# Antibody Fv variants against the CBM20 domain of DPE2

The target was the CBM20 domain of the *Arabidopsis thaliana* 4-alpha-glucanotransferase DPE2.

Target sequence: SDQDDSVVVQFKICCPDIGEGTSVYVLGTPEKLGNWKVENGLRLNYVDDSIWEADCLIPKADFPIKYRYCKVQKEDSIGFESGGNRELSLHSIGSKQEYIVMSDGLFRAMPWRG

Starting Fv, numbered sequentially along each chain: VH: QVQLQESGPGLVKPSETLSLTCTVSGFSILVSYLHWVRQAPGKGLEWLGVIRALGRKTYNTPFTSRLTISVDTSKNQFSLKLSSVTAADTAVYYCARSEENAIPHWGQGTLVTVSS VL: EIVLTQSPDFQSVTPKEKVTITCRASQSKYVEPHWYQQKPDQSPKLLIKHSYDLLSGIPSRFSGSGSGTDFTLTINSLEAEDAATYYCQQSYGYKVTFGQGTKLEIK

Predicted structure:
Amino acid sequence: SDQDDSVVVQFKICCPDIGEGTSVYVLGTPEKLGNWKVENGLRLNYVDDSIWEADCLIPKADFPIKYRYCKVQKEDSIGFESGGNRELSLHSIGSKQEYIVMSDGLFRAMPWRG
Amino acid sequence: QVQLQESGPGLVKPSETLSLTCTVSGFSILVSYLHWVRQAPGKGLEWLGVIRALGRKTYNTPFTSRLTISVDTSKNQFSLKLSSVTAADTAVYYCARSEENAIPHWGQGTLVTVSS
Amino acid sequence: EIVLTQSPDFQSVTPKEKVTITCRASQSKYVEPHWYQQKPDQSPKLLIKHSYDLLSGIPSRFSGSGSGTDFTLTINSLEAEDAATYYCQQSYGYKVTFGQGTKLEIK
């Protein structure tokens, strides 16, 4: 099944100064990250100390993945972090690794010009 | 489709250990957020704890010394053990699965009575 | 830990009337409560997630609103089948908190 050919990925980000009614999502290339659409994206859980995280089961066939964190407000206001897409490939993990933690540091809040 | 079902003894003697199992289907237990919630007769819902990936657990504070939640992925089951029970532990016990911090999936519940 | 306080504990309501149940959180940040309906001898049923998002299959007479620390569940035209106990719920740092519940009865 797809579960036997999948990897559990924890996405973890520090995102300080979140306003009321705002949450943090991961959007990206796999279907499990919404294929870049917020309505299907991975909503993160607030833990403590400005840390947001969630676990996600991603089929190995979907790797390498590209993704970005974004702030989502009521009424579909979406604010992507600045900078380029983050990436994860399978060749950076061991042959028996079933769980990957992506400790991605700080939400990149620099202005983005696209 | 997502299903959860509690099983275990309905009667437990005081000072003994309450032990329940939840059998799940329709989702990957490996990545899920799996909860135990109880409800004493005529009372509100009381969350006991959650288990998630790599067996990581968070328990409701009053239960940290008595509660153990564990998972057996090969059997698609997760379990509750509550030690040193008293009559105050008499309740309907629910297993449940959360998504995005909400809890859309609940077992049917099983009544456990603590009585001598 | 976030504490949720519901109001009222109990309400007796005439059919077809508007019903409002409130849930007050002990803090304003990281709070978007979920709402559940529980009928006697049944498991809780999720109605609304994240304060306002009505789940598929739930009648449109149910709605949620609120901001800051004050959140409401509204039933715009009460039906007899809506007699139940209602709970709000929030997660914070993987810990789950339920409000104490609001019981609705039909007059």

All structures and changes in binding were computed predictions rather than laboratory measurements.

## Trial 1

The changes were VH Y33→W + VH R56→L + VL K29→V. VH Y33 had hydrogen-bonded to the target's D55 backbone, while VH R56 grazed target Q10 and Y99, and VL K29 grazed target I18.

Predicted binding was far weaker than for the starting design. VH W33 rested against target N45, and the other two replacements made only marginal contact. Losing the tyrosine hydroxyl and two positive charges against an acidic target may both have contributed.

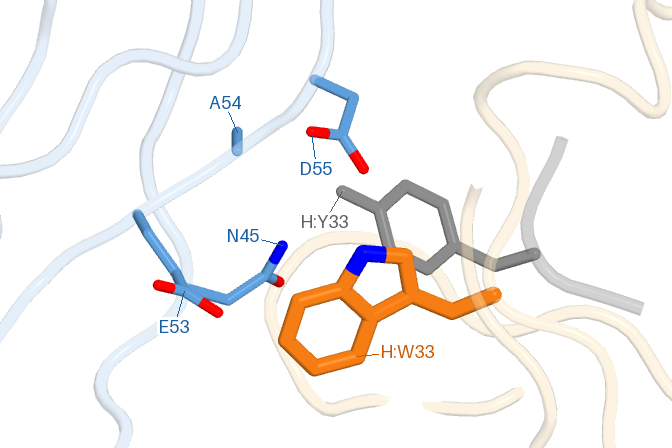
VH Y33→W near target N45, E53 and D55, with the old side chain gray, the new one orange and target residues blue. These views use one predicted model apiece and draw its polar contacts as dashes; the discussion ignores those that don't recur across predictions.

## Trial 2

This trial combined VH A53→P + VL K29→V + VL Y30→L. VH A53 had contacted target Y99, VL K29 had brushed target I18, and VL Y30 had lain against target I18, Y46 and W52.

By the model, the variant was less likely to bind than the starting design, which remained the incumbent. VH P53 added target D55, VL V29 grazed target E20, and VL L30 exchanged target W52 for G19. Hydrogen bonds from VH Y33 to target D55 and VH N101 to target N45 disappeared, perhaps outweighing the gains.

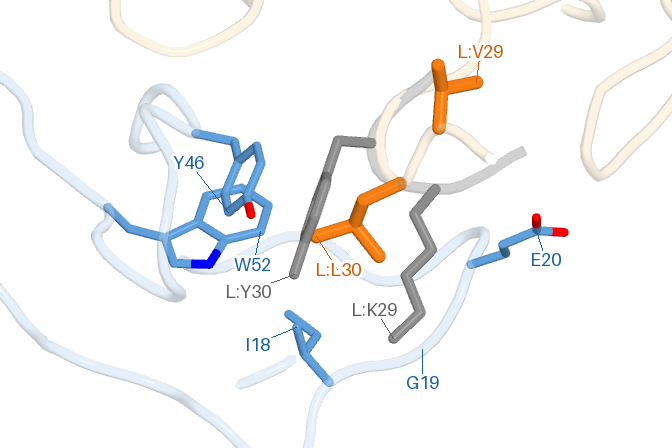
VL Y30→L + VL K29→V beside target I18, G19, E20, Y46 and W52.

## Trial 3

Next came VH L30→R + VH A53→P + VL G93→N. In CDR-H1, L30 had scarcely reached target V8. VH A53 had touched target Y99, and VL G93 had shared a backbone hydrogen bond with target Y46.

The combination was predicted to boost binding and became the incumbent. VH R30 packed against target V8 and hydrogen-bonded to the backbones of Q3, S6 and E98. VH P53 contacted target D55 and Y99, while VL N93 bonded backbone to backbone with target V47 and touched D48. Arginine's reach and multiple hydrogen-bond donors make it a plausible contributor, although its effect was not isolated.

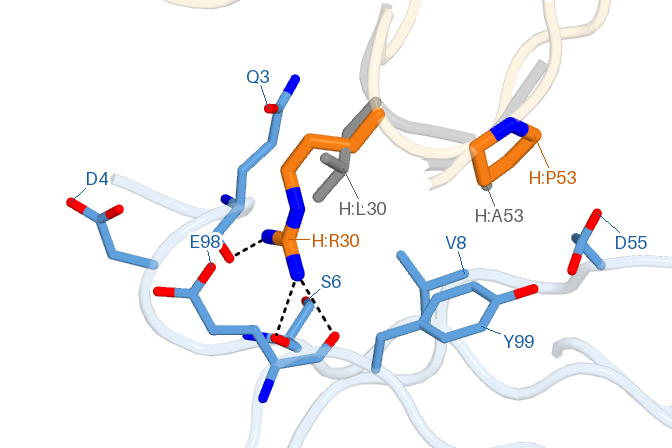
VH L30→R + VH A53→P with target Q3, S6, V8, D55, E98 and Y99.

## Trial 4

VL Y30→L was tried alone, replacing the CDR-L1 ring that lay on target I18, Y46 and W52.

Predicted binding was stronger, and the change was carried forward. Leucine kept target Y46 and W52 and touched E20. New hydrogen bonds joined VH N101 to the target's Y46 backbone and VL E32 to its G21 backbone, although VL E32 lost a salt bridge with target R43. A smaller hydrophobic side chain may have let the loops settle more favorably. Trial 2's setback thus probably reflected its other changes or its different background.

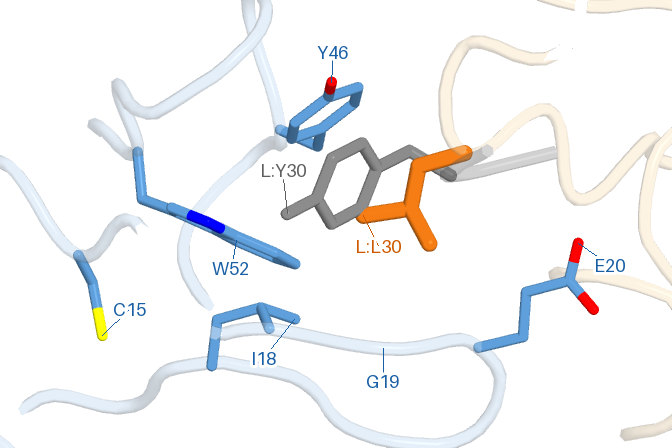
VL Y30→L among target I18, E20, Y46 and W52.

## Trial 5

The changes were VH Y33→D + VH N101→E + VL E32→Q. All three original residues had formed hydrogen bonds: VH Y33 with target D55, VH N101 with target N45 and Y46, and VL E32 with target G21.

The model rated this variant much less likely to bind. VH D33 had no stable contact, VH E101 kept only packing against target N45, and VL Q32 bonded to target R43. Besides removing hydrogen bonds, the changes added carboxylates facing a surface bearing target E53 and D55, which probably repelled them.

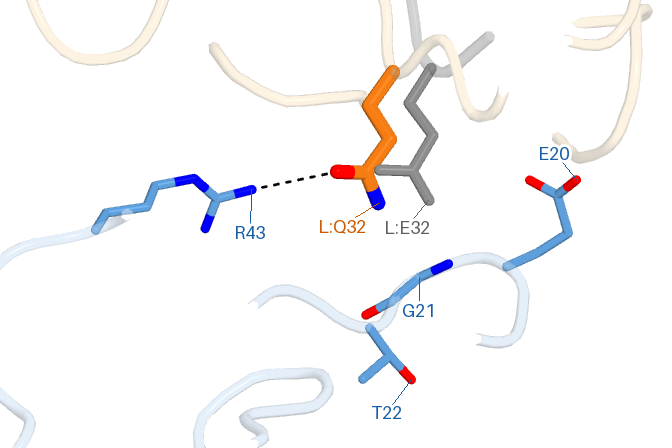
VL E32→Q near target E20, G21, T22 and R43.

## Trial 6

VH N101→G + VL K29→V replaced the CDR-H3 asparagine bonded to target N45 and Y46, and a lysine that now formed a salt bridge with target D49.

The pair was predicted to diminish binding sharply. VH G101 only skimmed target N45, as VL V29 did target E20. The loss of both sets of polar contacts was the likely cause, though their shares could not be separated.

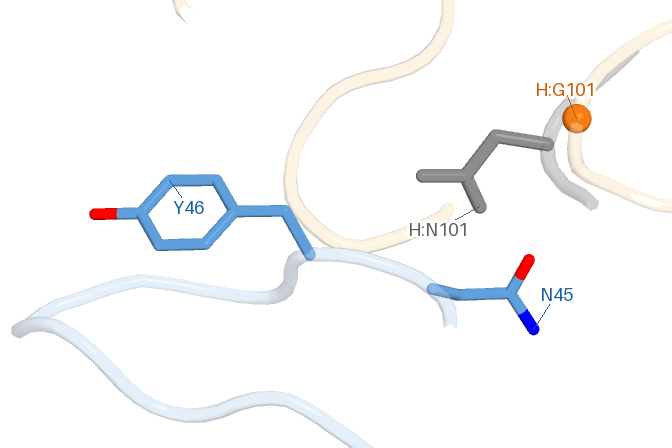
VH N101→G beside target N45 and Y46.

## Trial 7

VL L30→I exchanged the leucine contacting target E20, Y46 and W52 for its isomer.

Predicted binding was slightly weaker. Isoleucine made only glancing contact with target I18, E20 and Y46, and VH Y33 lost its hold on target D55. Branching nearer the backbone apparently suited this patch a little less well.

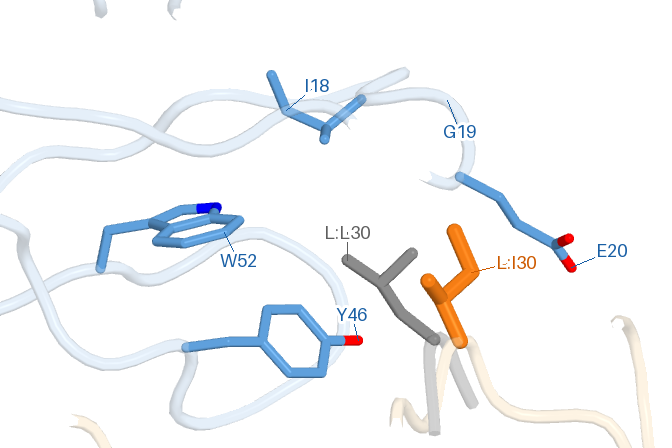
VL L30→I with target I18, E20, Y46 and W52.

## Trial 8

This trial paired VH R30→Y + VL K29→L. The arginine had bonded to the target's Q3 and E98 backbones and touched V8, while the lysine had paired with target D49.

Binding was predicted to be far weaker. No reliable docking arrangement emerged, so new contacts could not be assigned. Tyrosine lacks arginine's multiple donors and leucine cannot form a salt bridge, so either loss could have mattered.

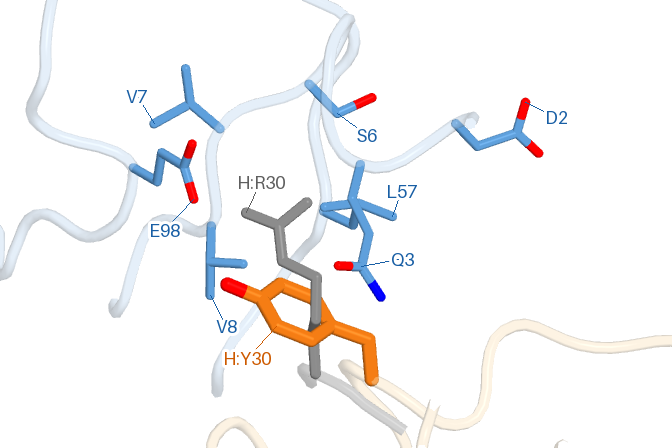
VH R30→Y with target Q3, S6, V8 and E98.

## Trial 9

The changes were VH E100→Q + VH N101→T + VL Y52→F. VH E100 had rested against target R43, VH N101 had bonded to target N45 and Y46, and VL Y52 had lightly touched target G21 and K74.

This design was less likely to bind, by the model. VH Q100 bonded to the target's R43 backbone, VH T101 merely packed against target N45, and VL F52 had no persistent contact. As in trials 5 and 6, losing the asparagine's hydrogen bonds was a possible cause, confounded by accompanying changes.

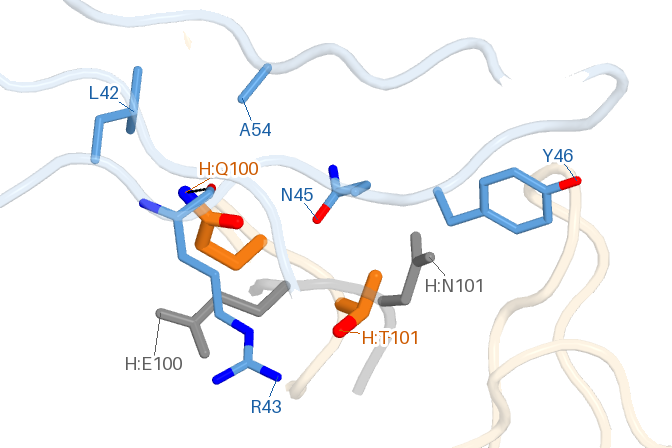
VH E100→Q + VH N101→T near target R43, N45 and Y46.

## Trial 10

VL N93→G restored the starting residue at a CDR-L3 position whose backbone bonded to that of target V47.

Predicted binding was essentially unchanged, and the incumbent kept its asparagine. Glycine made the same bond, which requires no side chain. This suggested that the gain in trial 3 owed more to the VH changes.

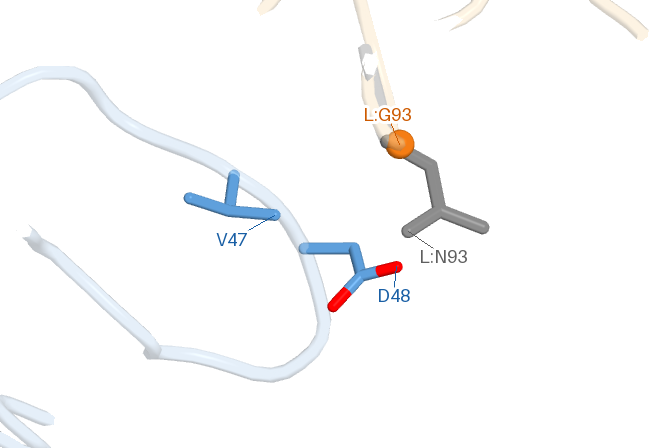
VL N93→G beside target V47 and D48.

## Trial 11

VH E100→W replaced the CDR-H3 glutamate lying against target R43.

The change was predicted to diminish binding greatly. Tryptophan found no lasting partner, and VH R30 lost its contacts with target V8 and E98. The bulky, neutral ring probably fitted poorly where an acid had faced arginine, disturbing the wider interface.

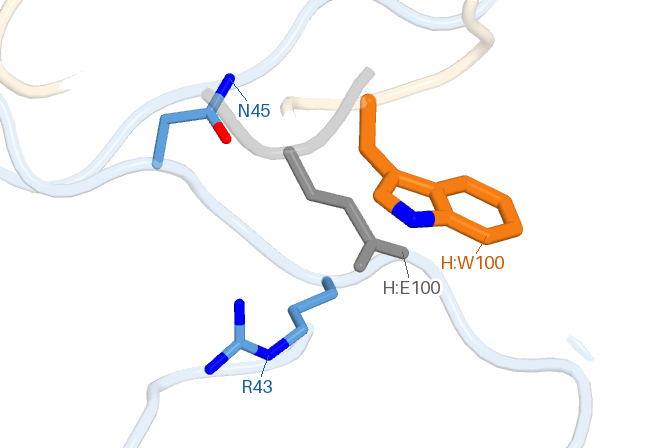
VH E100→W near target R43 and N45.

## Trial 12

VL E32→S shortened a CDR-L1 side chain that had hydrogen-bonded to the target's G21 backbone.

Predicted binding stayed about level, and the incumbent was retained. Serine made no stable contact, but VL S28 bonded to target E20 and VL D53 formed a salt bridge with target R43. These gains may have offset the losses, which included the bond from VH N101 to target Y46.

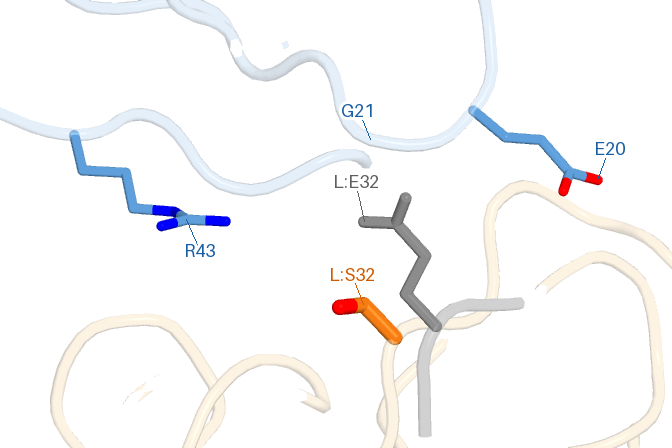
VL E32→S with target E20, G21 and R43.

## Trial 13

The changes were VL H50→W + VL Y92→K + VL N93→I. The histidine had hydrogen-bonded to target R43, and the asparagine's backbone to target V47. The tyrosine had covered target Y46, V47 and D48 while bonding to D49.

By the model, binding became far less likely. VL W50 lay against target R43 and N45, VL K92 formed a salt bridge with target D48, and VL I93 touched target N45, V47 and E53. The Fv shifted on the target, possibly to accommodate added bulk, and the hydrogen bonds at VL positions 50 and 93 were lost.

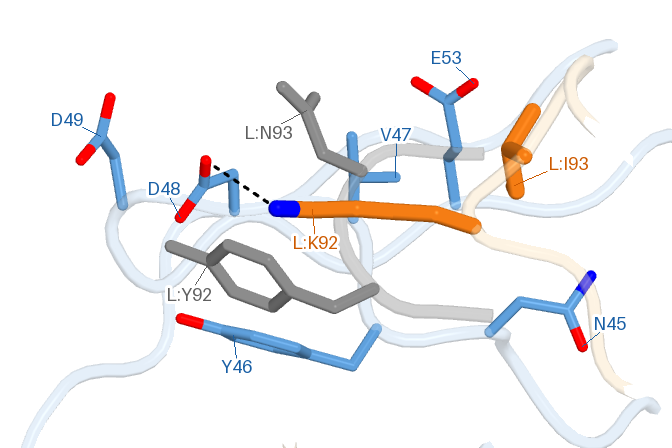
VL Y92→K + VL N93→I along target N45 to D49 and E53.

## Trial 14

VH Y33→R + VL Y92→R replaced two tyrosines. The first had bonded to target D55, and the second had contacted target Y46 through D49.

Predicted binding was stronger, and both changes entered the incumbent. VH R33 formed salt bridges with target E53 and D55, while VL R92 formed one with target D48 and still packed against Y46. Matching positive side chains to these acidic patches probably explained the gain, although neither change was tested alone.

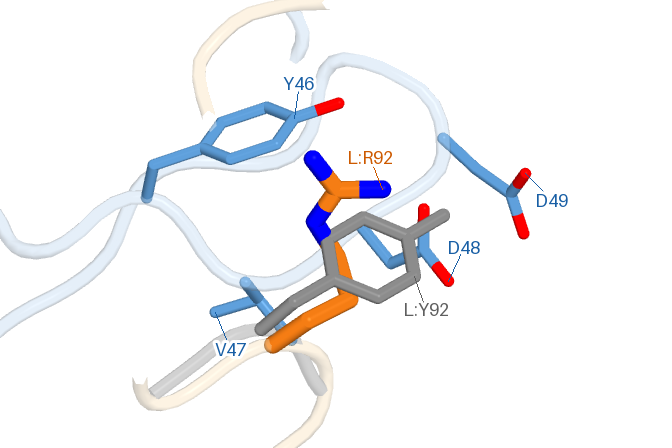
VL Y92→R beside target Y46, V47, D48 and D49.

## Final design and target preferences

The best design came from trial 14 and carried VH L30→R + VH Y33→R + VH A53→P + VL Y30→L + VL Y92→R + VL G93→N. Its predicted binding was far stronger than the starting design's, and its interface was modelled with confidence.

Final sequences: VH: QVQLQESGPGLVKPSETLSLTCTVSGFSIRVSRLHWVRQAPGKGLEWLGVIRPLGRKTYNTPFTSRLTISVDTSKNQFSLKLSSVTAADTAVYYCARSEENAIPHWGQGTLVTVSS VL: EIVLTQSPDFQSVTPKEKVTITCRASQSKLVEPHWYQQKPDQSPKLLIKHSYDLLSGIPSRFSGSGSGTDFTLTINSLEAEDAATYYCQQSRNYKVTFGQGTKLEIK

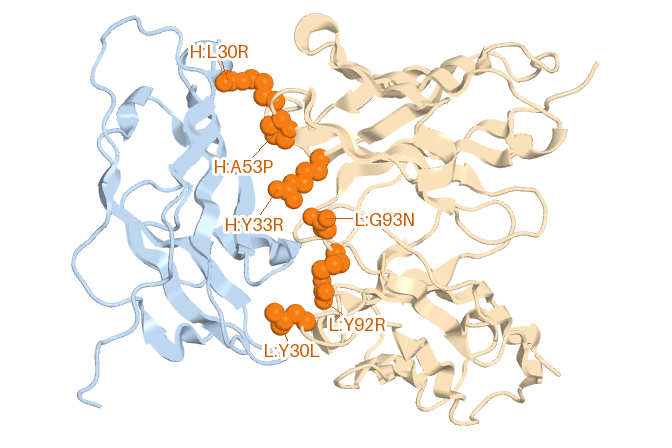
The final complex, with the target pale blue, the Fv pale orange and side chains differing from the start as orange spheres.

The predictions favored arginines at VH 33 and VL 92, facing target E53, D55 and D48. They also favored arginine at VH 30, reaching the target's backbone, together with proline at VH 53 against target D55 and Y99. At VL 30, beside target Y46, leucine was preferred to tyrosine and, slightly, to isoleucine. The favored designs kept polar VH E100, VH N101 and VL H50 around target R43 and N45, whereas VL 93 tolerated glycine and VL 32 tolerated serine.

The predictions argued most directly against tryptophan at VH 100. On the evidence of combined changes only, they also disfavored acids at VH 33 and VH 101, tryptophan at VH 33 or VL 50, and removing the positive charge at VH 30 or VL 29.